# Designing a minibinder for a bacterial helix-turn-helix protein

The target was a bacterial helix-turn-helix conjugative transposon-like domain-containing protein.

Target sequence: MNRNKKSVALLPFPVIAAAAGGDTEAMCAVLKHYEGYIATLCTRTLKDDVGNTYSYVDEEMKNRLQVRLITRTLAFNVG

Starting binder: NNLSPREIAVRFSRISVQLFEDALEIVEEEEAEVEAEGDEAGLAAAEAERRVLQRIHKIIVAEVNAL

The predicted pose of the binder on its target:
Amino acid sequence: MNRNKKSVALLPFPVIAAAAGGDTEAMCAVLKHYEGYIATLCTRTLKDDVGNTYSYVDEEMKNRLQVRLITRTLAFNVG
Amino acid sequence: NNLSPREIAVRFSRISVQLFEDALEIVEEEEAEVEAEGDEAGLAAAEAERRVLQRIHKIIVAEVNAL
Repeated sequence: MNRNKKSVALLPFPVIAAAAGGDTEAMCAVLKHYEGYIATLCTRTLKDDVGNTYSYVDEEMKNRLQVRLITRTLAFNVG
Repeated sequence: NNLSPREIAVRFSRISVQLFEDALEIVEEEEAEVEAEGDEAGLAAAEAERRVLQRIHKIIVAEVNAL
């Protein structure tokens, strides 16, 4: 089983249809489904002067991508 | 309209590719800003992130196409 595929995994059709129609609870399910994937896209790695690396999630970018997901879901044509 | 629920769900999954493209656009905006400010460390960080995103892109497109 490939765990790295969960954000690419299929959402159930009833959730997609409800979210595209504006249902708030369904939209929350869509956001939750993609949350890990979005966080991965927004993870930054920095190095200090000594060469140590650390990672953090860029919250501003994450918020922007969450808005984009909502917008794209509302624009999705179910028919 | 004879699209099955599964076919519609597969079509929806392409949002993963769109979200990747949105992420790349954001990093490219940041790169332009830090470059204009002469922020060498910021530019290097943005370029490294862009390279990571480009590698992820190939993986995601392949996974979506295999559904």

All structures and effects on binding are computed estimates, presumably reasonable but not measured.

## 1. I26->D

I26, in the binder's first helix, rested against target M61, R64 and L65. The I26->D mutant's predicted affinity decreased sharply, and the starting design was kept. No reliable binding pose emerged, probably because a charged carboxylate suits this largely nonpolar patch poorly.

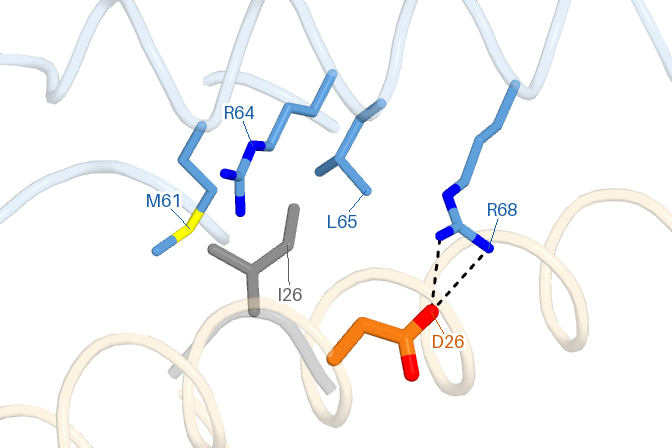
I26->D, with the old side chain gray, the new one orange, and target M61, R64, L65 and R68 blue. Only one of the repeated predictions is pictured each time, with dashes for its possible hydrogen bonds; the text follows the consensus of the predictions, so the two can differ.

## 2. R11->M + S13->V

In helix 1, R11 touched target F76 and hydrogen-bonded to the N77 backbone, while S13 grazed target V8, L10 and Y34. The pair's predicted effect on binding was very detrimental. M11 kept the F76 contact without the hydrogen bond, V13 made no lasting contact, and the binder shifted. Either mutation could have been responsible.

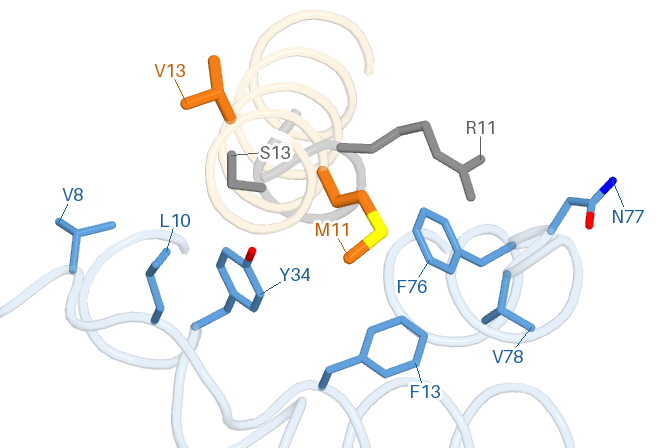
R11->M + S13->V with target V8, L10, Y34, F76 and N77.

## 3. A9->F + E49->W

A9 in helix 1 met target L10, and E49 in helix 2 met target R44. With both mutations made, binding was expected to be far poorer. W49 added target C42 and M61, and F9 stayed on L10, but binder P5, R6 and V10 lost their contacts. Crowding by F9 was plausible, though the pair could not establish it.

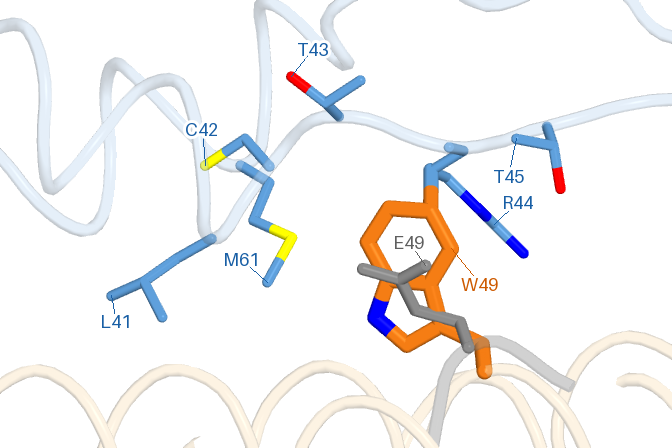
E49->W with target C42, R44 and M61.

## 4. A9->W

Here A9, beside target L10, was changed alone. The mutant was predicted to engage the target much less strongly than the best design so far. W9 still touched L10, but binder R6 and V10 no longer did, as with F9. A large ring here probably pushed the helix away from the target.

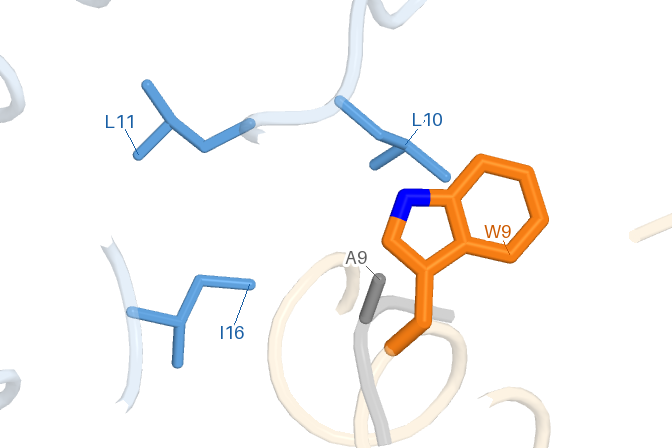
A9->W with target L10, L11 and I16.

## 5. P5->F

P5, early in helix 1, lay against target F13. With P5->F in place, modelled binding was about the same as for the best design so far, and proline was kept. F5 met the same partner, so the larger ring apparently added little.

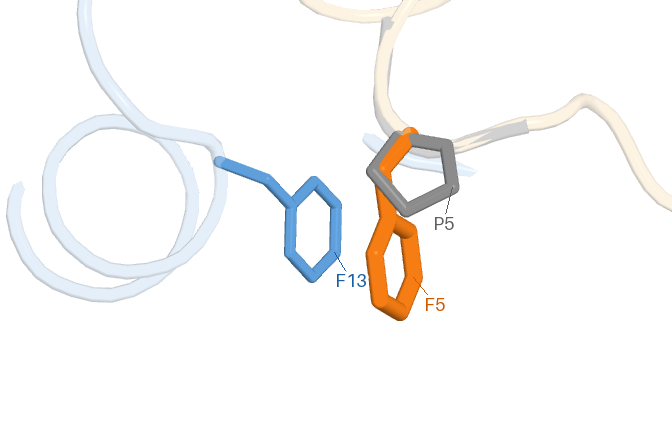
P5->F with target F13.

## 6. A45->G

A45 in helix 2 had no persistent contact with the target. Relative to the best design so far, A45->G did not appreciably alter the predicted association and was set aside. Glycine also made no lasting contact, suggesting that the methyl group mattered little to the interface.

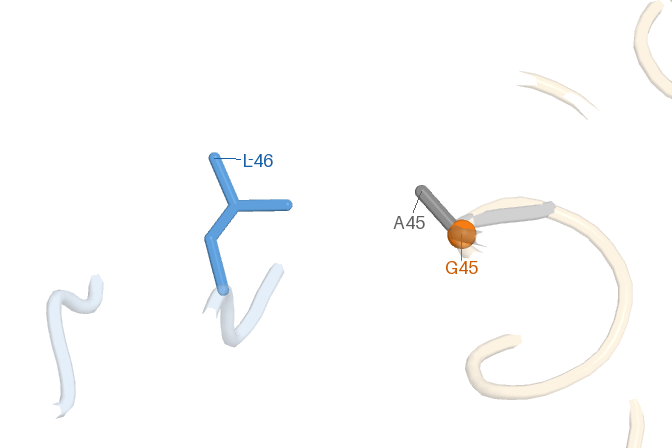
A45->G with target L46.

## 7. I26->R

Arginine replaced the binder isoleucine lying against target M61, R64 and L65. The mutant's computed affinity decreased steeply, and it could not be placed reliably on the target. Since both charges had fared badly, this position probably needed a nonpolar side chain.

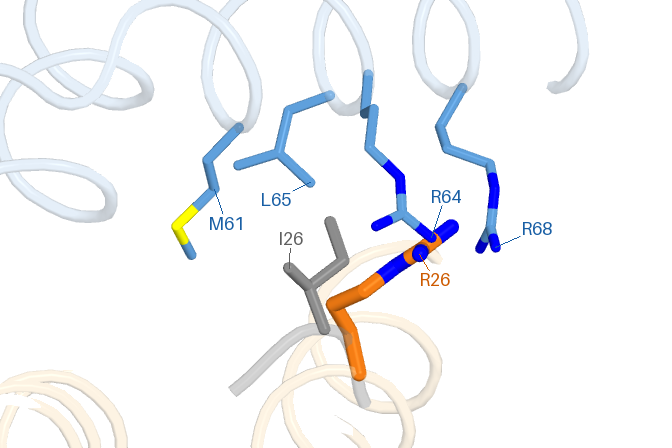
I26->R laid onto the earlier design's pose, with target M61, R64, L65 and R68.

## 8. D22->N + I60->M

D22 in helix 1 formed salt bridges with target R68 and R72, and I60 in helix 2 touched target Y37. The modelled effect on binding was strongly detrimental. N22 still touched R68 but lost the bridges, M60 stayed on Y37, and binder F12 and L19 lost target Y34 and R68, respectively. The contacts did not reveal which mutation caused the drop.

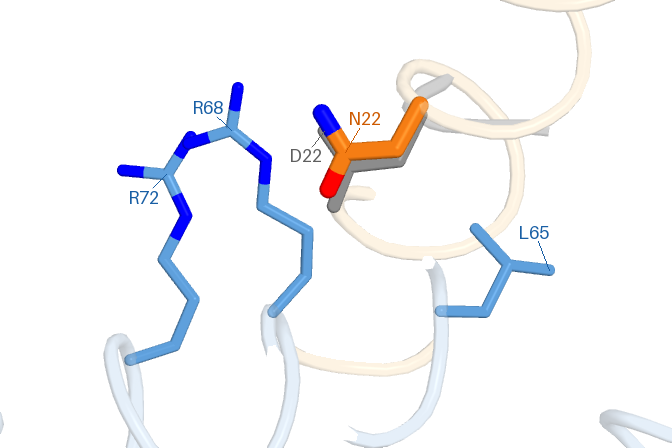
D22->N with target L65, R68 and R72.

## 9. S16->N

S16 in helix 1 touched target Y37 and hydrogen-bonded to it through the binder backbone. With S16->N made, binding was expected to be comparable, and serine stayed. N16 added target V8 and kept the bond, which needs no particular side chain. Packing lost at binder F12 and L19 may have offset the gain.

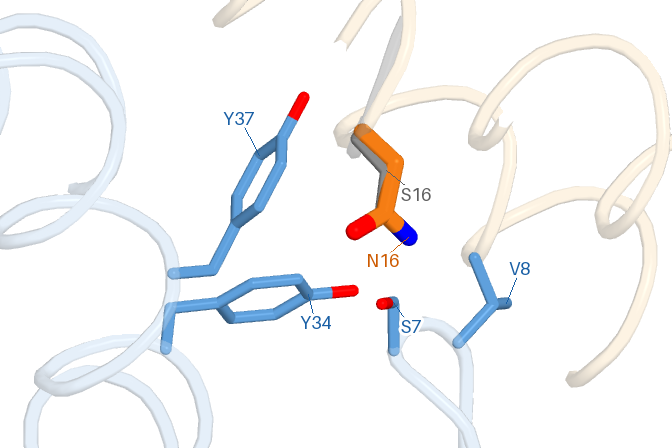
S16->N with target S7, V8, Y34 and Y37.

## 10. F12->A + A23->G

In helix 1, F12 sat among target L11, I16, V30, Y34, T73 and F76, while A23 met target L41 and L65. The mutant was predicted to engage the target far less strongly than the best design so far. No dependable pose was found. Emptying a hydrophobic pocket, loosening the helix with glycine, or both could explain this.

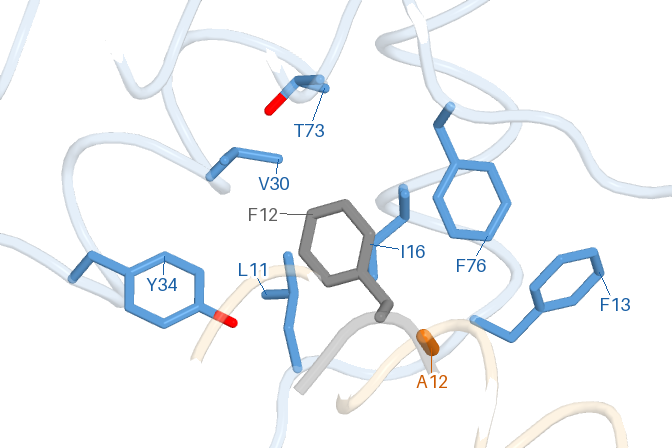
F12->A with target L11, I16, V30, Y34, T73 and F76.

## 11. I8->L + A45->E

I8 in helix 1 contacted target F13 and F76, whereas binder A45 had no steady partner. With both mutations in place, computed binding roughly matched the best design so far, and neither was kept. L8 exchanged F76 for target V78, while E45 touched target L46 and hydrogen-bonded to Y56. The added contacts brought no evident net benefit.

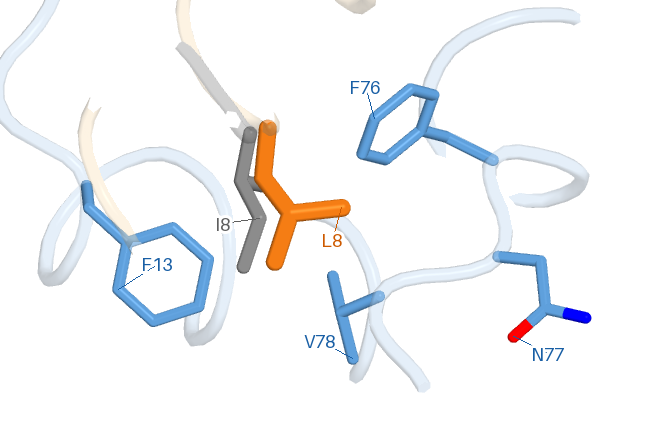
I8->L with target F13, F76 and V78.

## 12. E49->H

E49 in helix 2 lay against target R44. Relative to the best design so far, E49->H strengthened the predicted association and was carried forward. H49 nestled against target C42, R44 and M61 and hydrogen-bonded to R44 and the L41 backbone. Histidine probably suited this mixed surface by combining a flat ring with polar nitrogens.

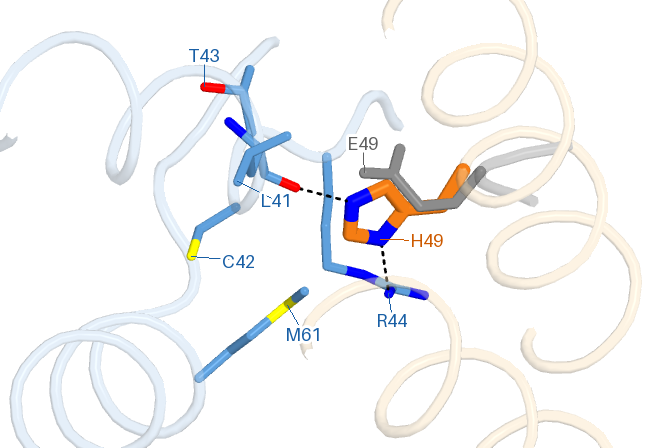
E49->H with target L41, C42, R44 and M61.

## 13. I8->W + F20->T

In helix 1 of the H49 design, I8 touched target F13, F76 and V78, while F20 only brushed target Y37 and L41. The pair's predicted effect on binding was favorable, and both mutations were carried forward. W8 extended its reach to target N77 and G79, and T20 hydrogen-bonded to Y37 and settled against L41. Binder S16 switched from Y37 to the target S7 backbone, and binder R11 lost its bond to N77. The broader ring, the new hydroxyl or both may have helped.

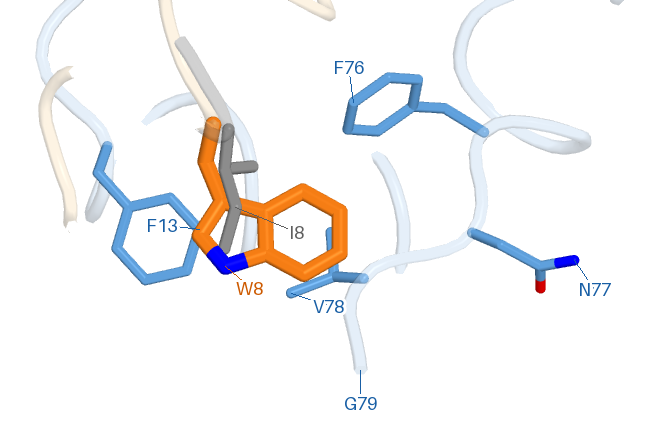
I8->W with target F13, F76, N77, V78 and G79.

## 14. F12->L

Binder F12 occupied the pocket lined by target L11, I16, V30, Y34, T73 and F76. With F12->L made, binding was expected to be far poorer than for the best design so far. Of these partners, L12 retained only I16, and binder P5 and R6 also lost contact. Leucine, although hydrophobic, apparently lacked the size and shape to fill the pocket.

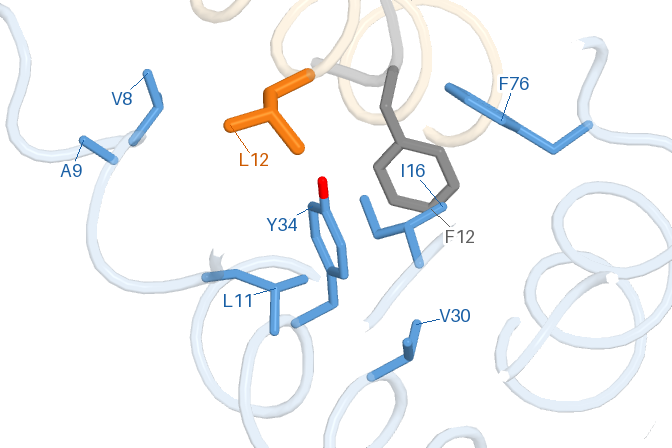
F12->L with target L11, I16, V30, Y34 and F76.

## 15. D22->Y

Binder D22 paired with the positive charges of target R68 and R72. The D22->Y mutant was predicted to engage the target about as strongly as the best design so far, and it was not adopted. Y22 lay along target R64, L65 and R68 without salt bridges. Either packing compensated or the bridges had contributed little.

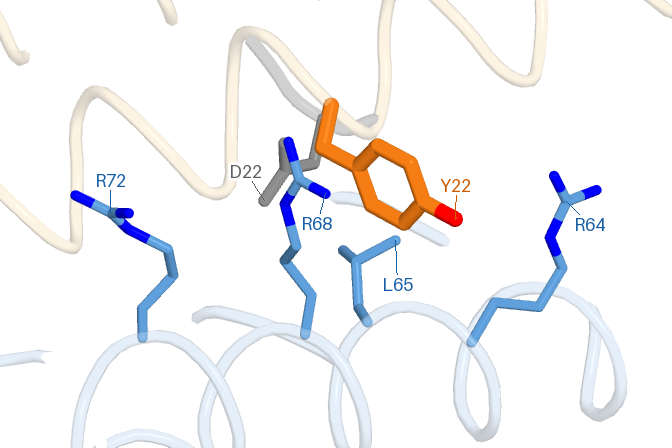
D22->Y with target R64, L65, R68 and R72.

## 16. F12->Y

This mutation added a hydroxyl to binder F12, whose pocket included target V30, Y34 and T73. With F12->Y in place, modelled binding was about the same as for the best design so far, and phenylalanine stayed. Y12 kept every partner except V30 and hydrogen-bonded to T73. Set beside alanine and leucine, this suggested that the aromatic ring mattered most.

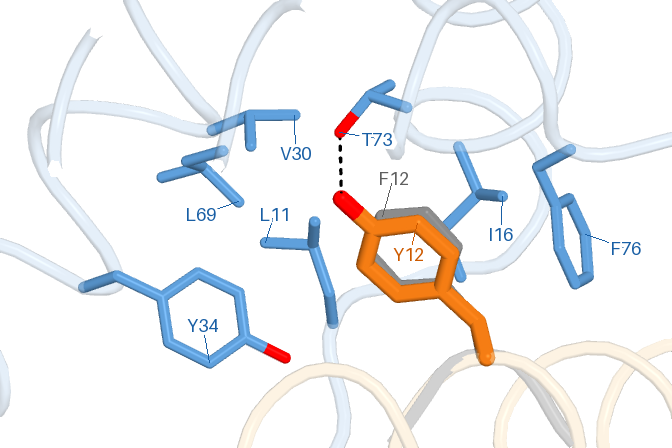
F12->Y with target L11, I16, V30, Y34, T73 and F76.

## 17. S16->L + V27->T

In helix 1, S16 hydrogen-bonded to the target S7 backbone, and V27 touched target M61. Relative to the best design so far, the pair left the predicted association essentially unaltered and was not kept. L16 traded the bond for packing against target S7, V8, Y34 and Y37. T27 only skimmed M61, and binder H49 lost target C42 and its bond to R44. Gains and losses may have cancelled.

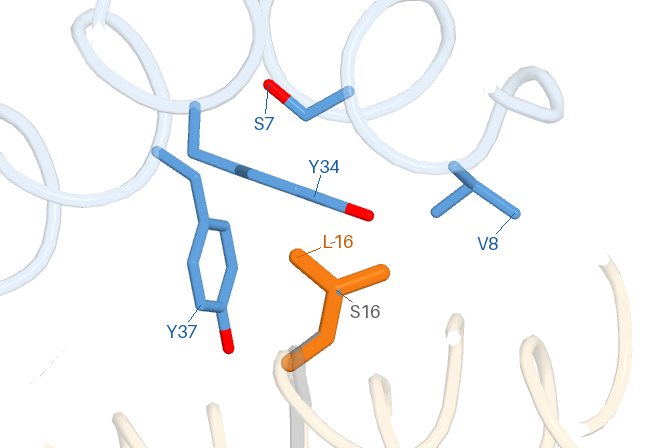
S16->L with target S7, V8, Y34 and Y37.

## 18. D22->A + E30->D

In helix 1, D22 bridged to target R68 and R72, while E30 bridged to target R44 near the like-charged target D58. The mutant's computed affinity was roughly maintained, and neither mutation was adopted. D30 kept the R44 bridge and no longer lay close to D58, while A22 merely touched R68. As with tyrosine, the salt bridges at position 22 seemed dispensable, so their loss alone probably did not explain mutant 8.

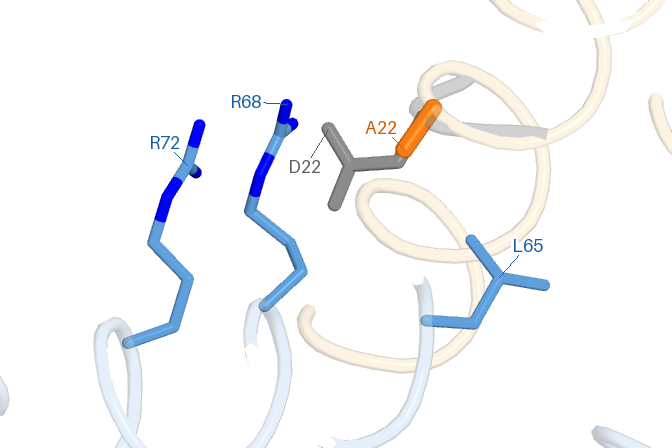
D22->A with target L65, R68 and R72.

## The best design and what the target wants

Mutant 13 was best overall. It carried I8->W + F20->T + E49->H and was predicted to bind far better than the starting design.

Final binder: NNLSPREWAVRFSRISVQLTEDALEIVEEEEAEVEAEGDEAGLAAAEAHRRVLQRIHKIIVAEVNAL

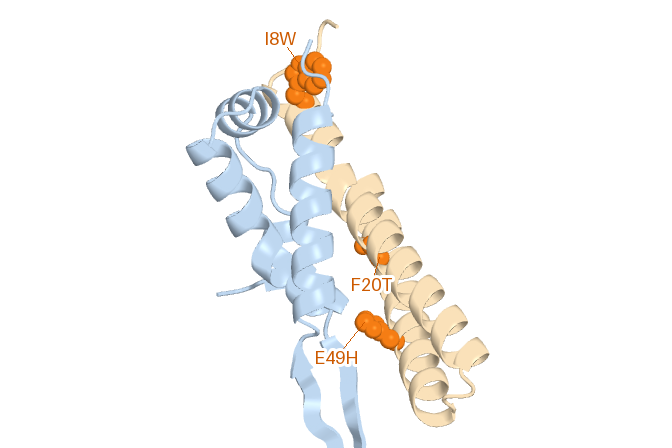
The final complex, with the target pale blue, the binder pale orange and the side chains that differ from the start as orange spheres.

The predictions favored an interface carried mainly by the binder's first helix: an aromatic ring at position 12 for the pocket around target I16, Y34 and F76, a nonpolar residue at 26 against target M61 and L65, and a small residue at 9 beside target L10. They also favored tryptophan at 8 together with threonine at 20, and, on the second helix, histidine at 49 to pack and hydrogen-bond around target L41 and R44.

Binder positions 5, 16, 22 and 45 tolerated quite different side chains. The predictions argued against a charge at 26, a bulky ring at 9 and a smaller aliphatic residue at 12, and against the pairs R11->M + S13->V and D22->N + I60->M.